# An antibody Fv against a phage protein

## The starting design and its pose

The target is a phage protein, possibly a single domain of it, and the binder is an antibody Fv.

Target sequence: MKSIEEYYAIARVLFLEAHPEIKTGIAQLTDADAAKLGMTLSQLQDMQTDRAYAAFTREKKLDGMLFAIQLAEPDKAVAAEAIEAYLRQHATALGMTWEEFCIKNEL

Starting design: VH: EVQLVESGGGLVQPGGSLRLSCSASGFTFSTYSMHWVRQVPGKGLVWISFTTSSSSIIAYADSVRGRFIISRDNAKNTLYLEMNNLRGEDTAVYYCARDELGRLDWGQGTLVTVSS VL: DIQLTQSPDSLAVSLGERATINCKSSQSVLNEKFKLNLLNWYQQRPGQPPRLLIHWADYRLSGVPDRFSGSGFGTDFTLTITSLQAEDVAIYYCQQYRRFPRTFGQGTKLEIK

All structures and binding effects here are predicted by computation, not measured in experiments. H: and L: mark the binder's heavy and light chains, target residues have no prefix, and numbering is sequential along each chain.

The heavy chain meets a largely helical target around Glu84, Arg88, Trp98 and Glu99. CDR-L1 and CDR-L3 gather around the C-terminal residues Asn105, Glu106 and Leu107, while CDR-L2 lies along the helical stretch from Lys76 to Ile83. Each variant is built on the baseline, the best design so far, and compared with it.

## The light-chain loops

L:Phe34→Glu/L:Lys35→Val/L:Leu61→Phe gives a large predicted loss. In CDR-L1, L:Phe34 packs against Leu66, Leu87, Asn105 and Leu107, and L:Lys35 against Leu62; L:Leu61 in CDR-L2 has no consistent contact. The variant cannot be placed reliably. A carboxylate among leucines is a plausible cause, but the three mutations are not separated. The baseline stays.

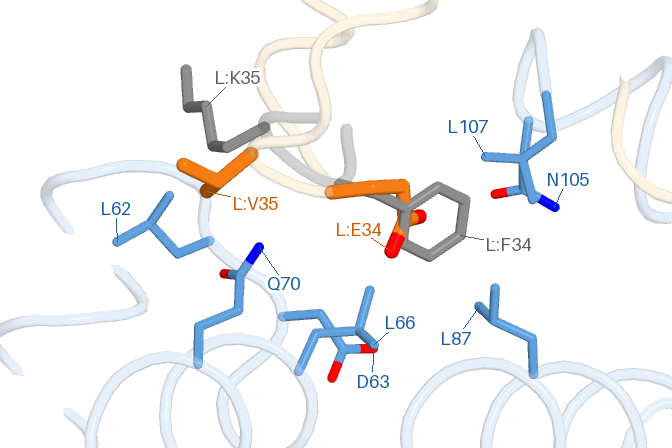
L:Phe34→Glu/L:Lys35→Val near Leu62, Leu66, Leu87 and Leu107, with old side chains gray, new ones orange and target residues blue. In every panel, a dashed line is a polar contact in that particular model; some don't hold up in repeat predictions, and the text doesn't count them.

With L:Asn31→Phe, predicted binding is much weaker. This CDR-L1 asparagine hydrogen-bonds to the backbone of Asn105 and Glu106, which a phenyl ring cannot do. Losing those bonds may be why no dependable pose emerges.

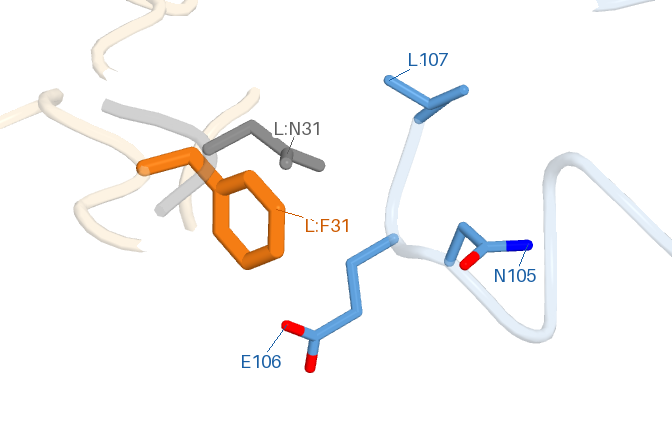
L:Asn31→Phe laid onto the baseline pose, beside Asn105, Glu106 and Leu107.

L:Tyr59→Leu makes the modelled interface deteriorate. The CDR-L2 tyrosine hydrogen-bonds to Gln70 and covers Lys76, Ala79, Ala80 and Ile83, whereas leucine reaches only Ala80. A broad ring with a polar tip seems to suit this alanine-rich surface, so tyrosine stays.

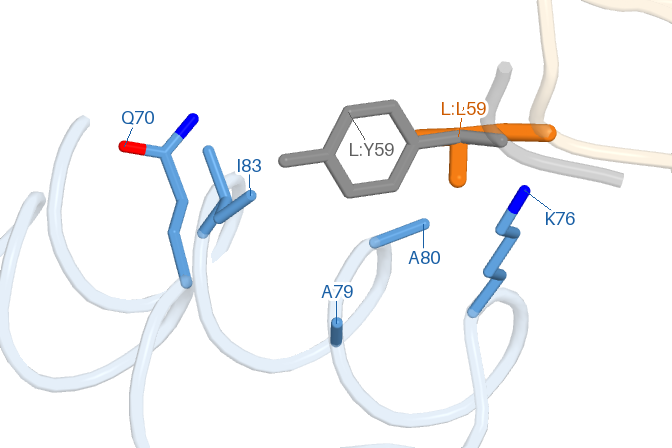
L:Tyr59→Leu with Gln70, Lys76, Ala79, Ala80 and Ile83.

For L:Asn31→Tyr/L:Arg98→Tyr, the predicted loss is large. The pair removes both the backbone-binding amide and the CDR-L3 arginine that forms a salt bridge with Glu106, and the pose becomes uncertain. An aromatic ring at L:31 is already costly alone, so the arginine's own value remains unknown.

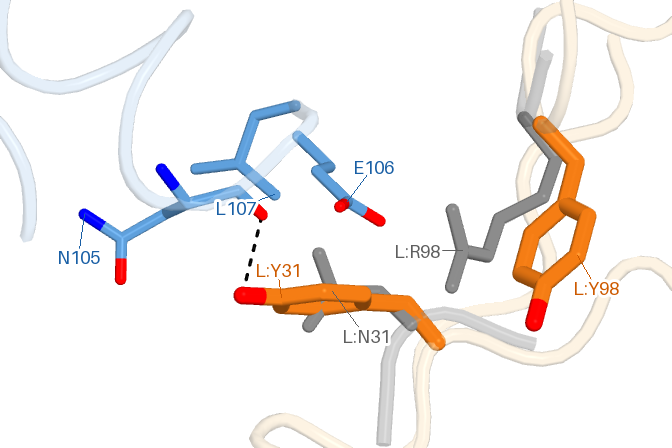
L:Asn31→Tyr/L:Arg98→Tyr beside Asn105, Glu106 and Leu107.

## The heavy chain at Glu99

H:Ser53→Trp weakens predicted binding sharply. This CDR-H2 serine holds Glu99 with two hydrogen bonds, one involving backbone. Tryptophan removes the hydroxyl and probably crowds the site, and the model settles on no clear binding arrangement.

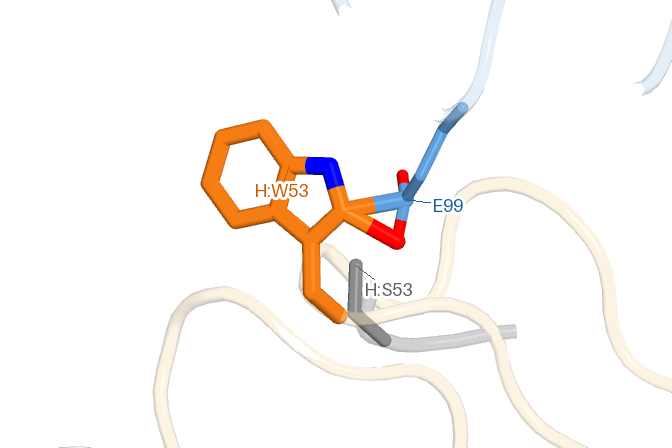
H:Ser53→Trp beside Glu99.

The modelled interface deteriorates greatly with H:Ser33→Val. From CDR-H1, this serine also hydrogen-bonds to Glu99. Valine is only modestly larger but has no side-chain donor, and again the pose is unreliable. Glu99 appears to need small polar neighbors, and both serines stay.

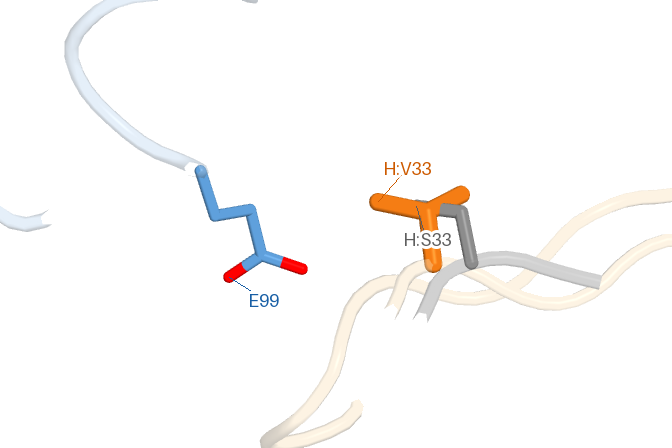
H:Ser33→Val beside Glu99.

## CDR-L1 at the C-terminus

L:Phe34→Thr brings a large predicted loss. Threonine is presumably too short to span Leu66, Leu87, Asn105 and Leu107 as the ring does, though the variant's placement is too uncertain to show its contacts.

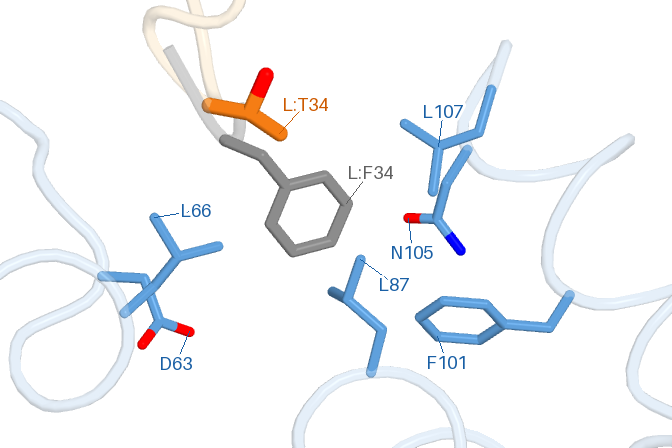
L:Phe34→Thr laid onto the baseline pose, among Leu66, Leu87, Phe101, Asn105 and Leu107.

Predicted binding is also far weaker with L:Asn31→Glu, which yields no trustworthy pose. Glutamate is polar, but it is longer, lacks the amide's donor group and brings negative charge near Glu106. With the aromatic variants, this suggests that bonding to the target backbone needs asparagine's particular size and chemistry. The starting design remains the baseline.

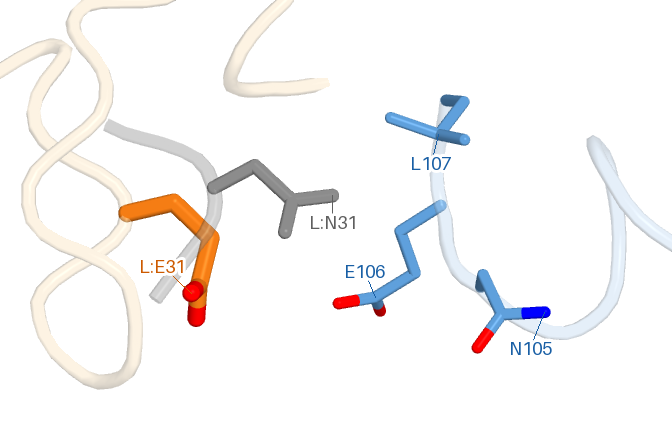
L:Asn31→Glu laid onto the baseline pose, beside Asn105, Glu106 and Leu107.

## CDR-H3 and the neighboring light-chain loops

H:Leu101→Gly/L:Asp58→Glu gives a predicted gain. The CDR-H3 leucine packs against Glu84, Trp98 and Leu107, while glycine only grazes Trp98 and Cys102. In CDR-L2, the longer glutamate keeps the salt bridge to Lys76, and L:Trp56 gains contact with Glu84. Removing bulk may let the loops settle closer, but neither mutation is tested alone. Both enter the baseline.

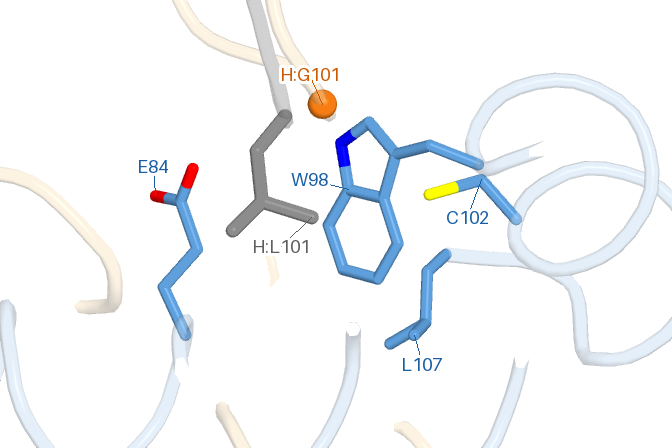
H:Leu101→Gly with Glu84, Trp98, Cys102 and Leu107.

With H:Thr31→Glu/H:Arg103→Lys/L:Phe34→Tyr, the modelled interface improves. H:31 in CDR-H1 only brushes Glu99 before and after, and lysine in CDR-H3 preserves the salt bridge to Glu84. Tyrosine keeps the ring against Leu66, Leu87, Asn105 and Leu107, though not the Phe101 contact that phenylalanine makes in this baseline. These contacts do not explain the gain or single out a mutation. All three are carried forward.

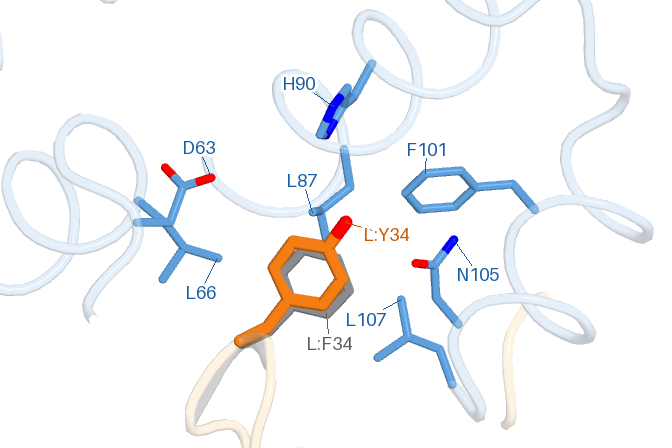
L:Phe34→Tyr among Asp63, Leu66, Leu87, His90, Phe101, Asn105 and Leu107.

H:Gly101→Val/L:Tyr34→Phe leaves predicted binding weaker. Valine packs against Trp98 and Cys102, and phenylalanine regains Phe101, but L:Trp56 loses Glu84. That contact appeared along with the glycine, so renewed bulk at H:101 may interfere, although the missing hydroxyl at L:34 could also matter. Added packing does not guarantee a gain, and the baseline is unchanged.

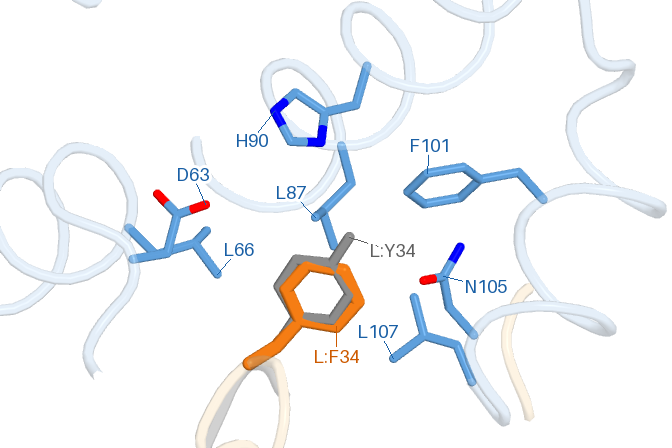
L:Tyr34→Phe among Asp63, Leu66, Leu87, His90, Phe101, Asn105 and Leu107.

A large predicted loss follows L:Tyr34→Val. Of the ring's partners, valine retains only Leu66. L:Lys33 shifts its hydrogen bond from Asn105 to the Lys104 backbone, and L:Trp56 loses Glu84. As with threonine, a short side chain seems unable to fill this site, even when it is hydrophobic.

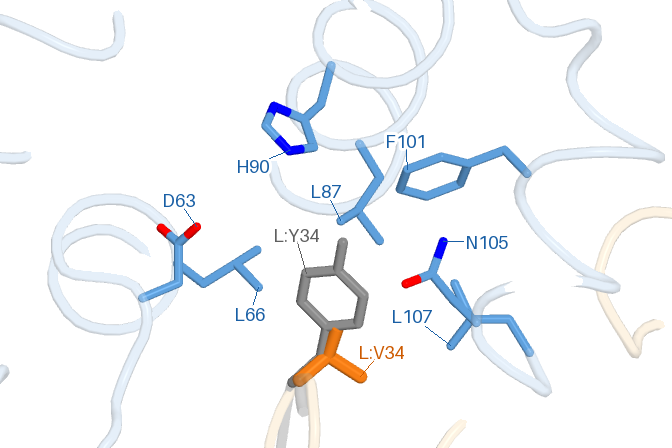
L:Tyr34→Val among Leu66, Leu87, Phe101, Asn105 and Leu107.

L:Val29→Leu leaves predicted binding about the same. Neither side chain at this CDR-L1 position makes a consistent target contact, which probably explains the tolerance. Valine stays.

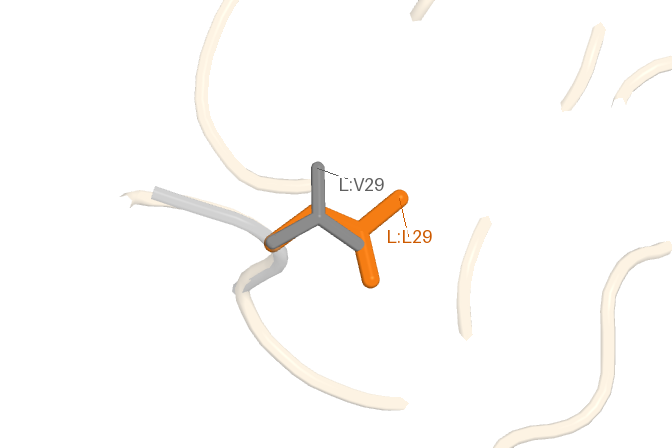
L:Val29→Leu, with no target residue close enough to draw.

Predicted binding is stronger with H:Glu100→Asp. Both acids at this CDR-H3 position form a salt bridge with Arg88 and a hydrogen bond to Trp98, and both sit near the like charge of Glu84. The shorter side chain may hold these bonds with less strain or lost flexibility, but the contacts alone do not show why it helps. Aspartate joins the baseline.

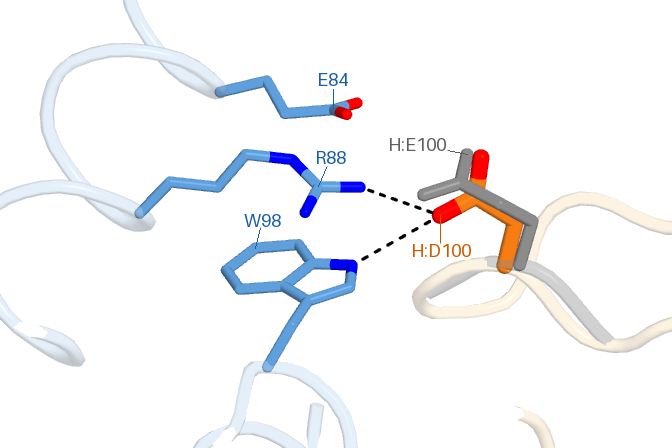
H:Glu100→Asp with Glu84, Arg88 and Trp98.

## CDR-H2 near Ile103

H:Thr52→Asn has little effect on the modelled interface. In this baseline, threonine makes only glancing contact with Glu99 and Ile103, and asparagine does likewise. One small polar residue seems to serve as well as the other, and threonine stays.

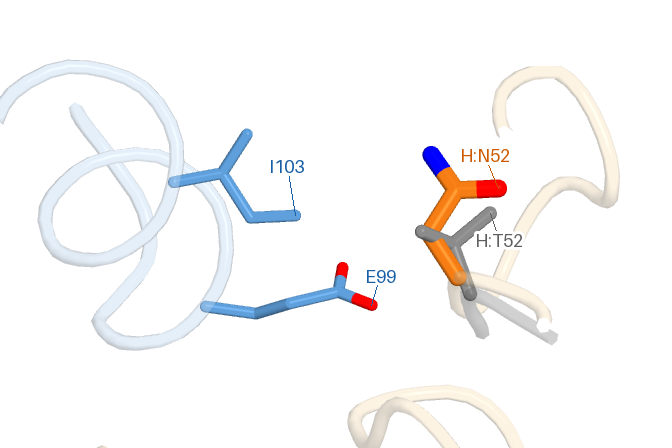
H:Thr52→Asn near Glu99 and Ile103.

H:Thr52→Asn/H:Ile57→Leu/L:Arg99→Ser gives no clear predicted gain or loss. The H:52 contacts remain faint, either residue at H:57 just brushes Ile103, and L:99 in CDR-L3 has no lasting contact before or after. These positions appear peripheral, and none of the mutations is kept.

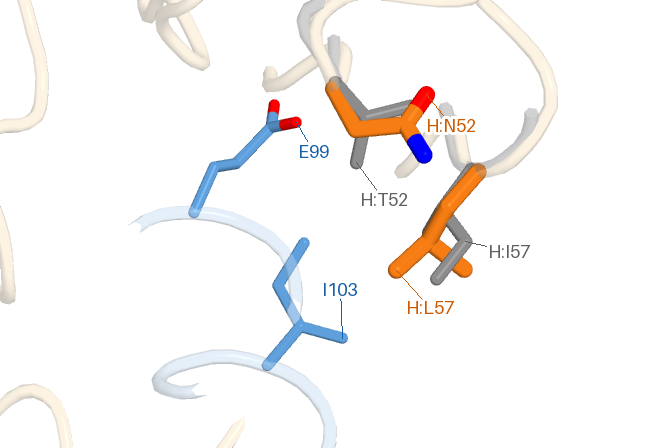
H:Thr52→Asn/H:Ile57→Leu near Glu99 and Ile103.

## The whole interface

The best design carries H:Thr31→Glu/H:Glu100→Asp/H:Leu101→Gly/H:Arg103→Lys/L:Phe34→Tyr/L:Asp58→Glu. Its predicted binding is much stronger than the starting design's, and its interface is modelled with confidence.

Final design: VH: EVQLVESGGGLVQPGGSLRLSCSASGFTFSEYSMHWVRQVPGKGLVWISFTTSSSSIIAYADSVRGRFIISRDNAKNTLYLEMNNLRGEDTAVYYCARDDGGKLDWGQGTLVTVSS VL: DIQLTQSPDSLAVSLGERATINCKSSQSVLNEKYKLNLLNWYQQRPGQPPRLLIHWAEYRLSGVPDRFSGSGFGTDFTLTITSLQAEDVAIYYCQQYRRFPRTFGQGTKLEIK

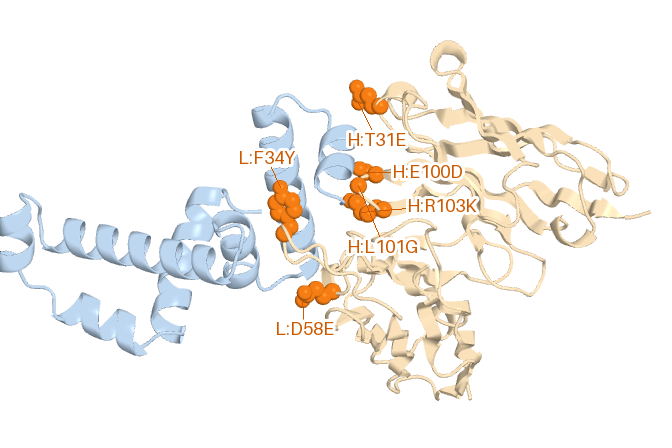
The final complex, with the target pale blue, the binder pale orange and side chains that differ from the start as orange spheres.

The predictions favor an aromatic ring at L:34 against Leu66, Leu87 and Leu107, tyrosine at L:59 reaching Gln70 across the helix, and asparagine at L:31 for the backbone of Asn105 and Glu106. On the heavy chain, they favor serines at H:33 and H:53 for Glu99, and the shorter acid, aspartate, at H:100 for Arg88 and Trp98.

The best model also pairs H:Lys103 with Glu84, L:Glu58 with Lys76, L:Arg60 with Asp75 and L:Arg98 with Glu106, though no variant isolates these salt bridges. Glycine at H:101 is likewise supported only in combination.

The predictions argue against short side chains at L:34, leucine at L:59, aromatic or acidic replacements at L:31, and bulky or nonpolar substitutes for the serines that hold Glu99.